Student: Which surface of the target does this binder cover? The target is Proteophosphoglycan from Alphaproteobacteria, perhaps only one domain of it, with this sequence: MAEDEAYDIRIGIDGTWYYHDSPIGRLPLVKLFASVLRRDEAGDYWLVTPAERGRIRVDDVPFMVVEAAFEGTGADQTVRFRTSLDEWVTAGPGHPIHVRTDARTGEPRPYILVRNNLEARINRPVFYELVERGESRRRPGGPGSGGTEFGLWSDGTFFPLGNLTD
The binder is a 65-residue miniprotein, and its starting sequence is: EIITVEQLLEFLKLPPGEKSEEFLDLAKDILSFDFLSPESKNNLIYLLFKLFFGNVKDYDKFFKR

Predicted starting complex, target first:
């Protein structure tokens, strides 16, 4: 019953918003809609106002990372990402990076948590920059706990980007 | 209470300029979305005003009735 309302709004794989299948090309309007965007526990996306809510379609995730900035090195590194909404997010415990594997292609699909349970897809050029700044380490734990993992430090946290097997 | 763009324009008496013209143009876009109730349109125009002008006094004056 509460899920019967649907809006003709879609967020495409590149973060573009569509109304009636036409791009919404006004960044301030997109930022406004994003400010009332919510994702529920079932993973469905809604535009929520005090008066109502309507379900929208999101092809992958609502945001795109288009730029990275790096400061420091090794365990002292801080990585910040700029999103398609021209907002910056620092990768760290509150904004973790995680990489999923595409079930069809086997290719990595990297993401960062922006807020609540809304995520940004990290575009391919930025992901390659992360890999260049990454390092290998022995998996935490006792002897025999596993092989080597490849990842990236930011804000005191090591985020796996892939696995290396001994 | 539901507030239209026309009421918003009259009440706010926005100064002429590019920023005010952009706000009004975006407010008209919000009013054109057929999936939004009048109350939701007002809520979004309220948030748009906050994003554009950021002045709590003007903001509170408009929406504290």

Tutor: It covers a mostly oily patch with polar edges. One target helix supplies Pro28, Leu29, Lys31, Leu32, Phe33 and Val36. Strands beside it add Tyr7, Ile9, Tyr19, Thr49 and Glu52, and loops bring His20, Ile24, Arg26, Pro50 and Ala51. The binder meets this patch with its second helix, its third helix and the loop between them. Structures and binding changes alike are computed here; no measurement has confirmed them.

Student: The first step makes Ser32→Gly/Phe33→Tyr/Leu51→Met. How would you classify its effect on interface affinity: enhancing, neutral or detrimental?

Tutor: Enhancing, by a plain margin, according to the prediction. All three changes carry forward. Residue 32 ends the binder's second helix and only grazes the target's Tyr19, as Ser or as Gly. Residue 33, in the loop, rests on the target's Tyr19, Leu29 and Phe33 both before and after. Residue 51, on the third helix, stays against Leu32. The one listed loss is packing between the binder's Ser40 and Glu52. These contacts don't explain the gain, and the three changes can't be credited separately.

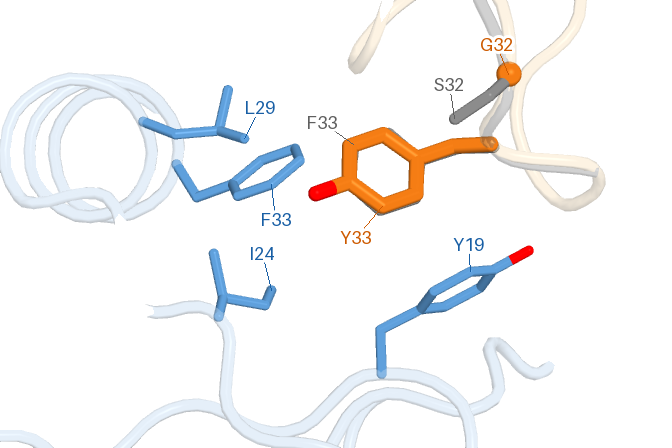
Phe33→Tyr and Ser32→Gly near target Tyr19, Ile24, Leu29 and Phe33, with the old side chains gray, the new ones orange and the target blue. Here and below, any dashes link polar atoms that lie close in one sampled model; the discussion ignores those that don't recur across predictions.

Student: Next, Glu39→Asp/Leu47→Phe on the third helix. If that variant were made, would it lose its grip on the target?

Tutor: Yes, its grip is predicted to loosen, and by a lot. The working design stays as it was. There, Glu39 lies against the target's Ala51 and Leu47 against Leu32. The variant gets no trustworthy placement, so it has no new contacts to read. Phe is bulkier than Leu and may not fit beside Leu32, but the shorter acid at 39 could matter too.

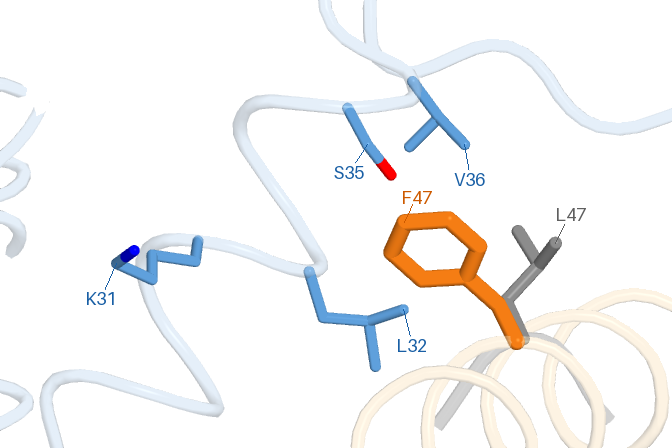
Leu47→Phe, with the variant laid onto the earlier pose, near target Lys31, Leu32, Ser35 and Val36.

Student: Does Leu26→Glu/Tyr33→Glu represent an improvement in binding?

Tutor: No, a large regression is predicted, and neither change is kept. Leu26, on the second helix, covers the target's Arg26 and Pro28, while Tyr33 covers Tyr19, Leu29 and Phe33. With both replaced, the model can't settle on a dependable pose. A likely reason is that a negative charge suits the oily ground under residue 33 poorly.

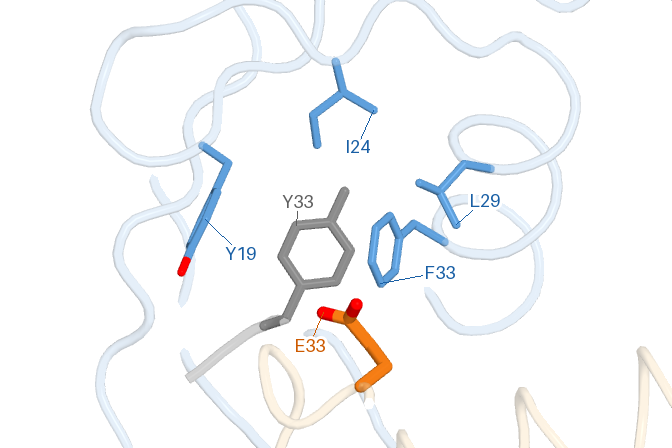
Tyr33→Glu, with the variant laid onto the earlier pose, near target Tyr19, Ile24, Leu29 and Phe33.

Student: Here is a claim about Val5→Ile/Asp29→Ile: the variant and the working design bind the target about equally. True or false?

Tutor: False; the variant is predicted to bind better, by a plain margin. Both changes join the working design. Residue 5, on the first helix, has no lasting target contact before or after. Asp29, on the second helix, forms a salt bridge with the target's Arg26; Ile29 gives that up and lies against Leu29 instead. Ser40 regains its packing on Glu52, while Ile30 loses Leu32 and the backbone of Asp34 loses its hydrogen bond to Tyr19. Perhaps an oily side chain simply suits Leu29, though the two changes were made together.

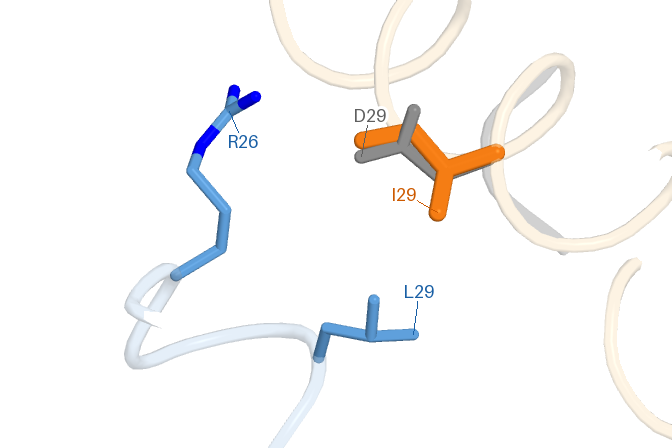
Asp29→Ile near target Arg26 and Leu29.

Student: In terms of binding, is Glu22→Asp/Asn43→Phe an improvement or a regression over the working design?

Tutor: A regression, and a large one, in the prediction, so the working design is unchanged. Glu22, on the second helix, only skims the target's Arg26 and Pro28, and Asp22 loses even that. Asn43, on the third helix, sits on Pro50; Phe43 lies against Tyr7 and Tyr19 instead. Its neighbor Leu44 also loses Thr49. Phe is much larger than Asn, so it may not fit in the old place.

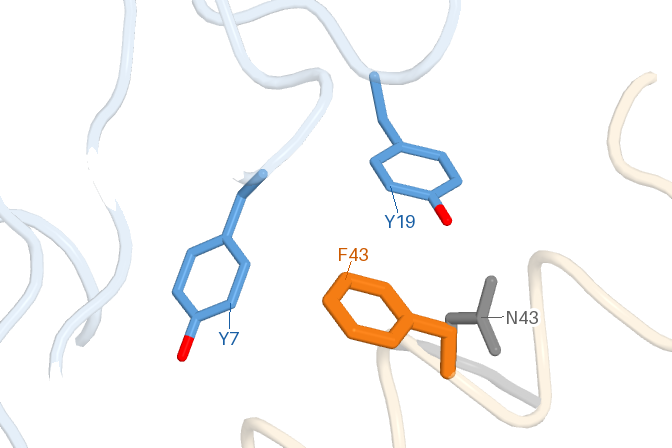
Asn43→Phe, with the old binder laid onto the new pose, near target Tyr7 and Tyr19.

Student: Leu26→Glu comes back, this time with Leu48→Glu. Enhancing, neutral or detrimental?

Tutor: Detrimental, by a plain margin, as modelled; neither change is kept. Glu26 actually gains a salt bridge with the target's Arg26 and a hydrogen bond to the backbone of Leu29, though it no longer packs on Pro28. Residue 48, on the third helix, still touches Leu32, but now with a charged side chain. Nearby, Leu47 loses Leu32 and Met51 loses Pro28. The new polar contacts evidently don't make up for the rest, perhaps because a charge is a poor partner for Leu32.

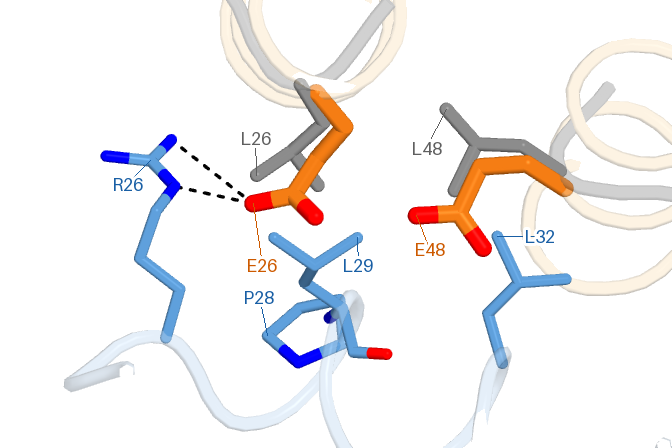
Leu26→Glu and Leu48→Glu near target Arg26, Pro28, Leu29 and Leu32.

Student: If Glu22→Arg/Met51→Glu were made, would the binder lose its grip?

Tutor: Yes, a plainly looser grip is expected, and the working design stands. Arg22 still just brushes the target's Pro28. Met51 packs on Pro28 and Leu32, whereas Glu51 holds no steady contact. Phe52 loses Pro28, Leu44 loses Thr49 and Tyr33 loses Leu29, although Leu26 gains Leu29 and the backbone of Asp34 bonds to Tyr19 again. The likeliest cost is swapping an oily side chain for a charged one at 51, but Arg22 may contribute.

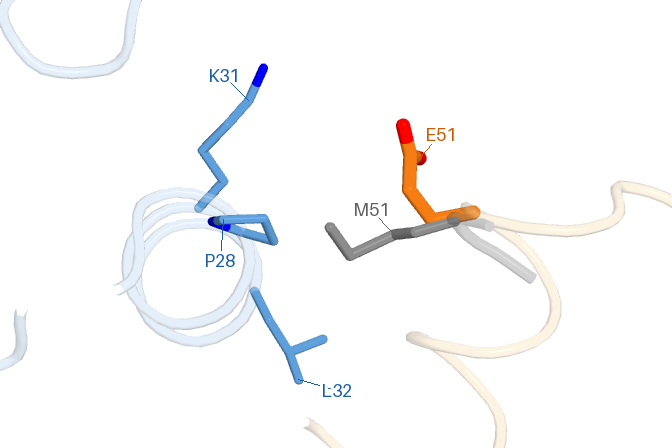
Met51→Glu near target Pro28, Lys31 and Leu32.

Student: The next step is Glu39→Asp/Asn42→Gln/Asn43→Phe, three changes close together on the third helix. Is it an improvement in binding?

Tutor: No, the prediction is a large regression, and none of the three is adopted. In the working design Glu39 touches the target's Ala51, Asn43 touches Pro50, and Asn42 has no steady contact. The variant's pose is too uncertain to interpret. The bulk of Phe43 is again a plausible cause, but this step doesn't isolate it.

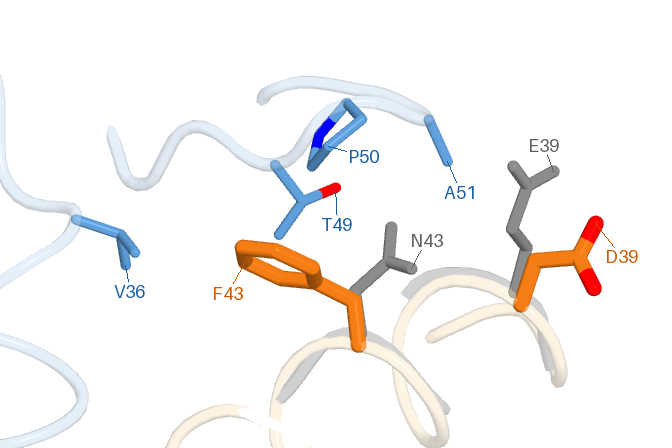
Asn43→Phe and Glu39→Asp, with the variant laid onto the earlier pose, near target Val36, Thr49, Pro50 and Ala51.

Student: True or false: the Phe35→Ile/Leu48→Gln variant and the working design bind about equally?

Tutor: False; the variant is predicted to bind far worse, and the working design keeps Phe35 and Leu48. Phe35, in the loop, lies among the target's Tyr7, Ile9 and Tyr19, and Leu48 covers Leu32. No reliable arrangement emerges for the variant. Ile has no aromatic ring to set among those tyrosines, which may be part of the cost; a polar Gln facing Leu32 may be another.

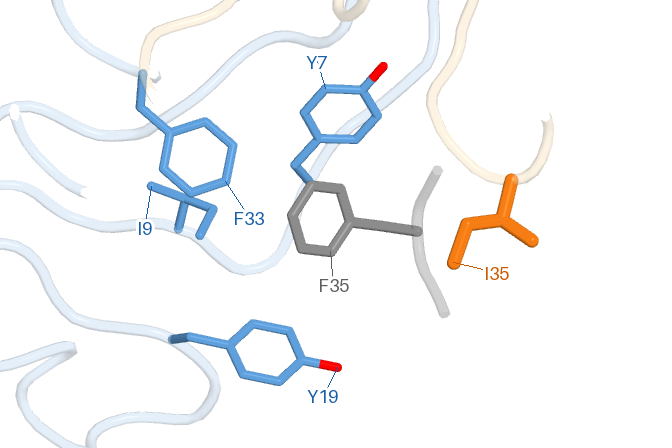
Phe35→Ile, with the variant laid onto the earlier pose, near target Tyr7, Ile9, Tyr19 and Phe33.

Student: What about Tyr33→Val/Leu44→Ile: an improvement or a regression?

Tutor: A large regression, by the prediction, so nothing carries over. Tyr33 covers the target's Tyr19, Leu29 and Phe33; Leu44, on the third helix, touches Leu32, Val36 and Thr49. The model gives no firm position for either replacement. Val is much smaller than Tyr and lacks its ring, so it probably covers less of that surface, while Leu and Ile differ only in shape.

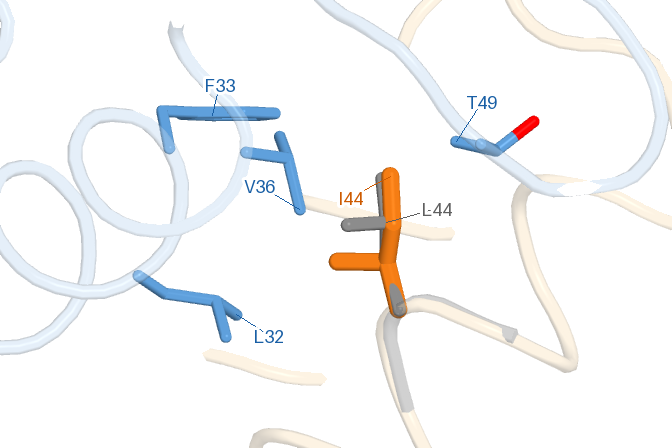
Leu44→Ile near target Leu32, Phe33, Val36 and Thr49.

Student: Then Glu21→Gln/Glu39→Asp/Asn43→Phe. How would you classify that one?

Tutor: Detrimental, and strongly so, in the prediction; the working design remains. Residue 21, on the second helix, has no steady target contact in either form. Asp39 loses the target's Ala51, and Phe43 trades Pro50 for Tyr7 and Tyr19. The whole binder also sits differently, so the loss can't be pinned on one side chain. The size of Phe43 may have helped to shift it.

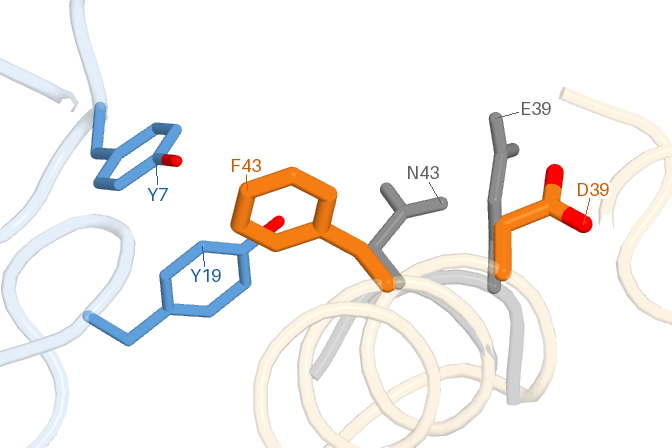
Asn43→Phe and Glu39→Asp, with the old binder laid onto the new pose, near target Tyr7 and Tyr19.

Student: Would Asp34→Ser/Asn43→Phe lose its grip on the target?

Tutor: Yes, a much weaker grip is predicted, and both changes are dropped. Asp34, in the loop, hydrogen-bonds to the target's Tyr19, and Ser34 has no steady contact. Phe43 once more lies against Tyr7 and Tyr19 rather than Pro50, in a shifted pose. Losing the bond from 34 could hurt, but Phe43 is present in other steps that fare just as badly, so the shares can't be separated.

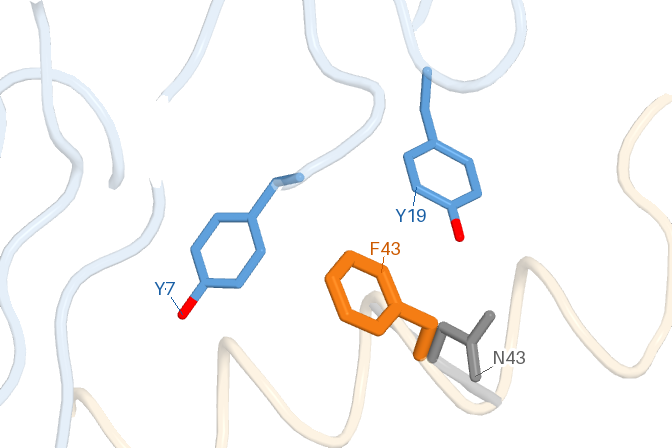
Asn43→Phe, with the old binder laid onto the new pose, near target Tyr7 and Tyr19.

Student: Does Asp25→Glu/Leu26→Ile/Phe35→Val represent an improvement?

Tutor: No, a large regression is predicted, and the working design is untouched. Asp25, on the second helix, only brushes the target's Arg26. Leu26 rests on Arg26 and Pro28, and Phe35 on Tyr7, Ile9 and Tyr19. The variant's placement can't be trusted. The most drastic swap is at 35, where small Val replaces a large ring and probably leaves the tyrosines less covered.

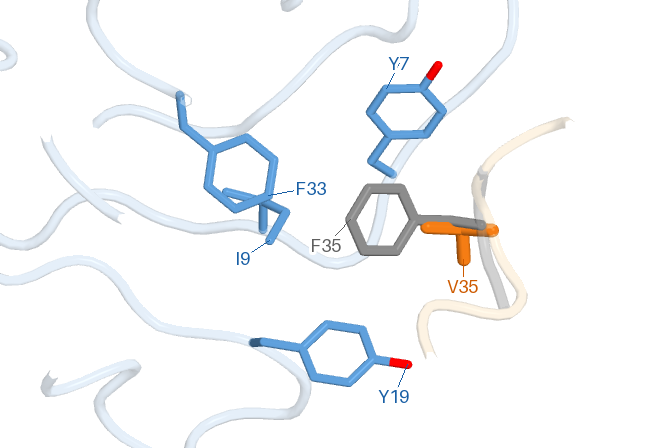
Phe35→Val, with the variant laid onto the earlier pose, near target Tyr7, Ile9, Tyr19 and Phe33.

Student: Claim: Glu22→Tyr/Asn43→Leu/Leu44→Met binds about as well as the working design. True?

Tutor: False; it is predicted to bind worse, by a plain margin, and isn't adopted. Tyr22 does gain packing on the target's Pro28, and Leu26 gains Leu29. But Leu43 leaves Pro50 for Thr49, and Met44 keeps Leu32 and Val36 while losing Thr49. Ser40 stops packing on Thr49 and Glu52, and Tyr33 loses Leu29. The likely reading is that the added contact at 22 doesn't repay the losses elsewhere.

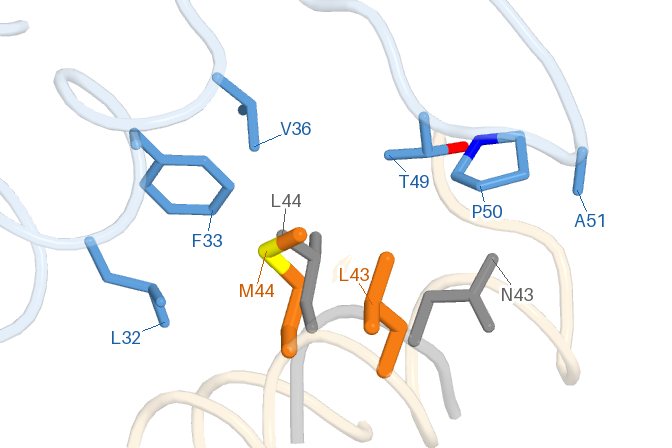
Leu44→Met and Asn43→Leu near target Leu32, Phe33, Val36, Thr49, Pro50 and Ala51.

Student: Ile30→Leu/Tyr33→Ile/Phe35→Met is next. Improvement or regression?

Tutor: A regression, plain in size, as computed; the working design holds. Leu30, on the second helix, reaches the target's Leu29, Leu32 and Phe33, where Ile30 touches only Leu29. Met35 keeps all of Phe35's partners, and Leu36 gains Tyr7. Ile33, however, keeps only Tyr19, losing Leu29 and Phe33, and Ile29 loses Leu29. A smaller side chain without a ring at 33 may account for some of the drop.

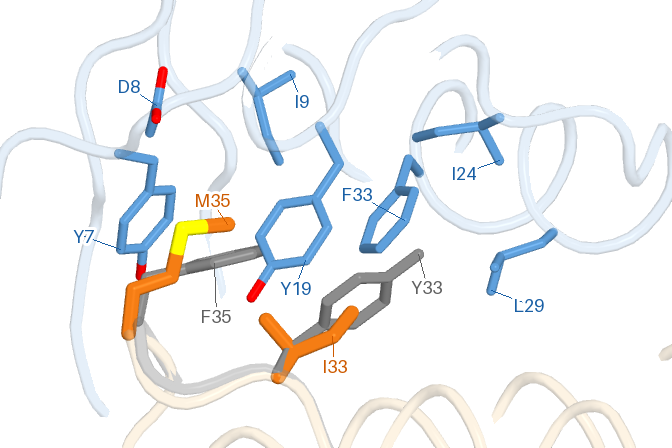
Phe35→Met and Tyr33→Ile near target Tyr7, Asp8, Ile9, Tyr19, Ile24, Leu29 and Phe33.

Student: How about Glu22→Asp/Tyr33→His: enhancing, neutral or detrimental?

Tutor: Detrimental, with a large predicted loss, so neither change stays. Glu22 merely grazes the target's Arg26 and Pro28, whereas Tyr33 has real partners in Tyr19, Leu29 and Phe33. The new pose is too doubtful to show what His33 does. His is aromatic, but smaller and more polar than Tyr, which may suit Leu29 and Phe33 less well.

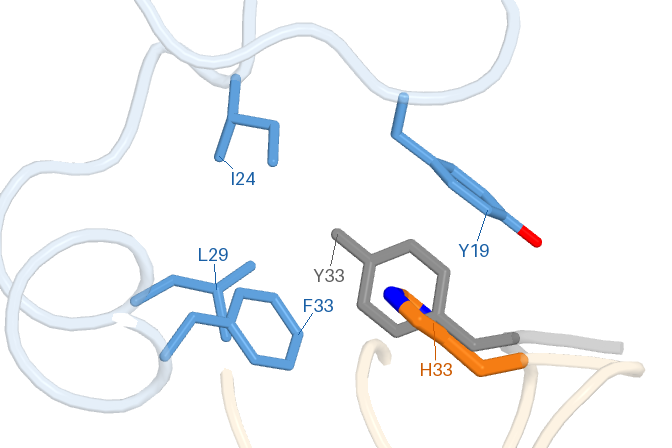
Tyr33→His near target Tyr19, Ile24, Leu29 and Phe33.

Student: And Ile30→Val/Tyr33→Asp: would that variant lose its grip?

Tutor: Yes, the grip is expected to loosen greatly, and the working design is kept. Ile30 touches the target's Leu29, and Val is only slightly smaller. Tyr33 gives way to a short, charged side chain facing Tyr19, Leu29 and Phe33. No dependable pose results. The charge at 33 is the likelier problem, though the pair was tried only together.

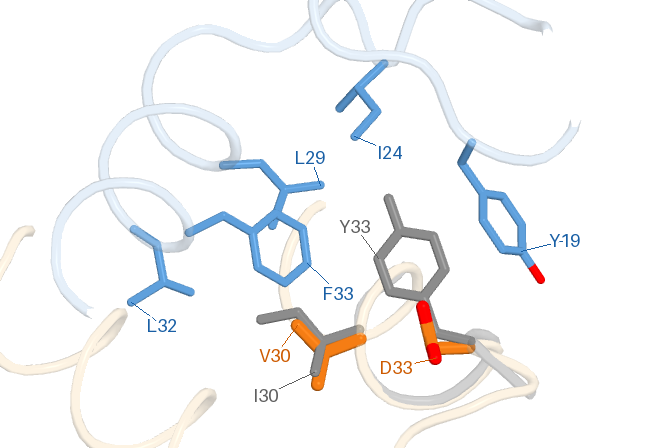
Tyr33→Asp and Ile30→Val, with the variant laid onto the earlier pose, near target Tyr19, Ile24, Leu29, Leu32 and Phe33.

Student: Does Leu44→Ile/Leu48→Phe/Met51→Ile improve binding?

Tutor: No, a plain regression is predicted, and all three are set aside. Ile44 keeps the target's Leu32, Val36 and Thr49. Phe48 adds Pro28 and Leu29 to Leu32, while Ile51 keeps Leu32 but loses Pro28. Leu26 gains Leu29, Ile30 gains Leu32, and the backbone of Asp34 bonds to Tyr19; Tyr33 loses Leu29. On balance contacts are gained, so they don't explain the drop.

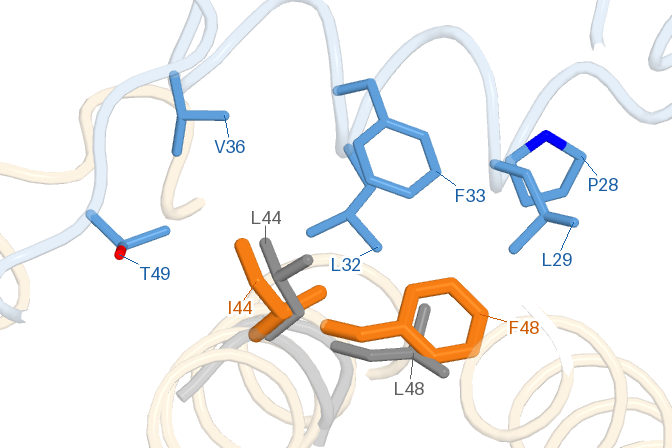
Leu44→Ile and Leu48→Phe near target Pro28, Leu29, Leu32, Phe33, Val36 and Thr49.

Student: True or false: Asp25→Glu/Ile30→Arg/Ser37→Gly binds about as well as the working design?

Tutor: False; it is predicted to bind far worse, and the working design stays as it was. Asp25 only skims the target's Arg26, and Ile30 lies on Leu29. Ser37, in the loop, hydrogen-bonds to Glu52 through both its backbone and its side chain. The variant finds no convincing pose. Gly has no side chain to make the second bond, a probable cost, but a charged Arg30 near Leu29 could be another.

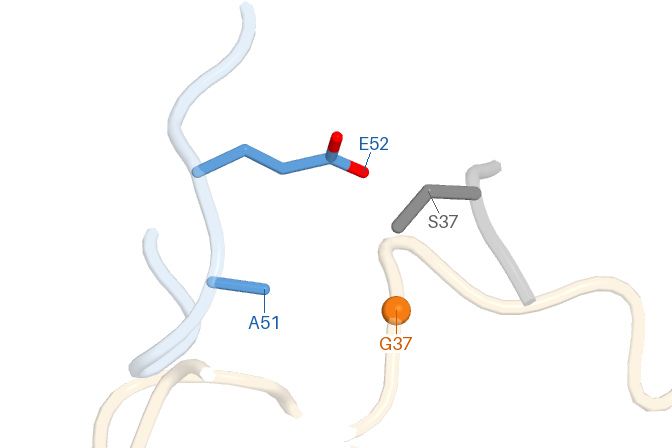
Ser37→Gly, with the variant laid onto the earlier pose, near target Ala51 and Glu52.

Student: So which design is the overall best, and how does it differ from the start?

Tutor: It is the one carrying Val5→Ile, Asp29→Ile, Ser32→Gly, Phe33→Tyr and Leu51→Met, predicted to bind far better than the starting design. Its sequence is: EIITIEQLLEFLKLPPGEKSEEFLDLAKIILGYDFLSPESKNNLIYLLFKMFFGNVKDYDKFFKR

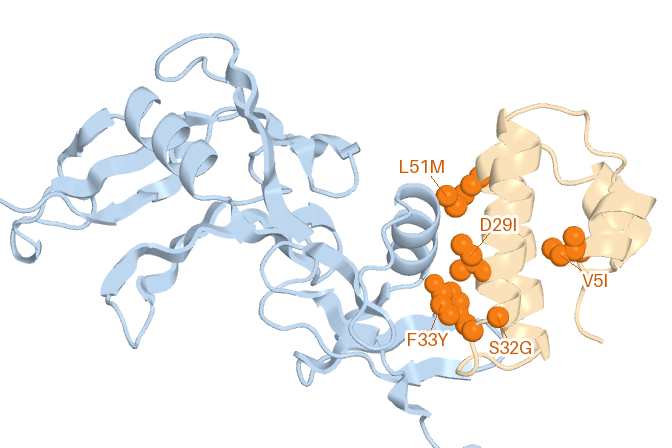
The whole final complex, with the target pale blue, the binder pale orange and the side chains that differ from the start shown as orange spheres.

Student: What, then, does this target want from a binder?

Tutor: The predictions favor a large aromatic at 33, over the target's Tyr19, Leu29 and Phe33. Tyr is in the best design, and every step that replaces it with Glu, Val, Ile, His or Asp loses, always alongside other changes. They also favor Phe at 35, among Tyr7, Ile9 and Tyr19; Ile, Val and Met all appear in losing combinations.

On the helices, oily side chains suit 26, 29, 30, 44, 47, 48 and 51, which face Pro28, Leu29, Leu32 and Val36. Shape seems to matter as well as oiliness, since swaps among Leu, Ile, Met and Phe often accompany losses. Avoid charge at 48 and 51, and be wary of it at 26, where even a new salt bridge with Arg26 comes in a losing pair.

At the polar edge, keep Ser37 and Ser40 for Thr49 and Glu52, and Asp34 for Tyr19; Ser40 was never changed, so its value is inferred from contacts alone. Keep Asn43 by Pro50: Phe there goes with a large loss in every combination tried, and Leu with a plain one. Glu39→Asp also appears only in losing steps, but never alone, so its own effect remains open.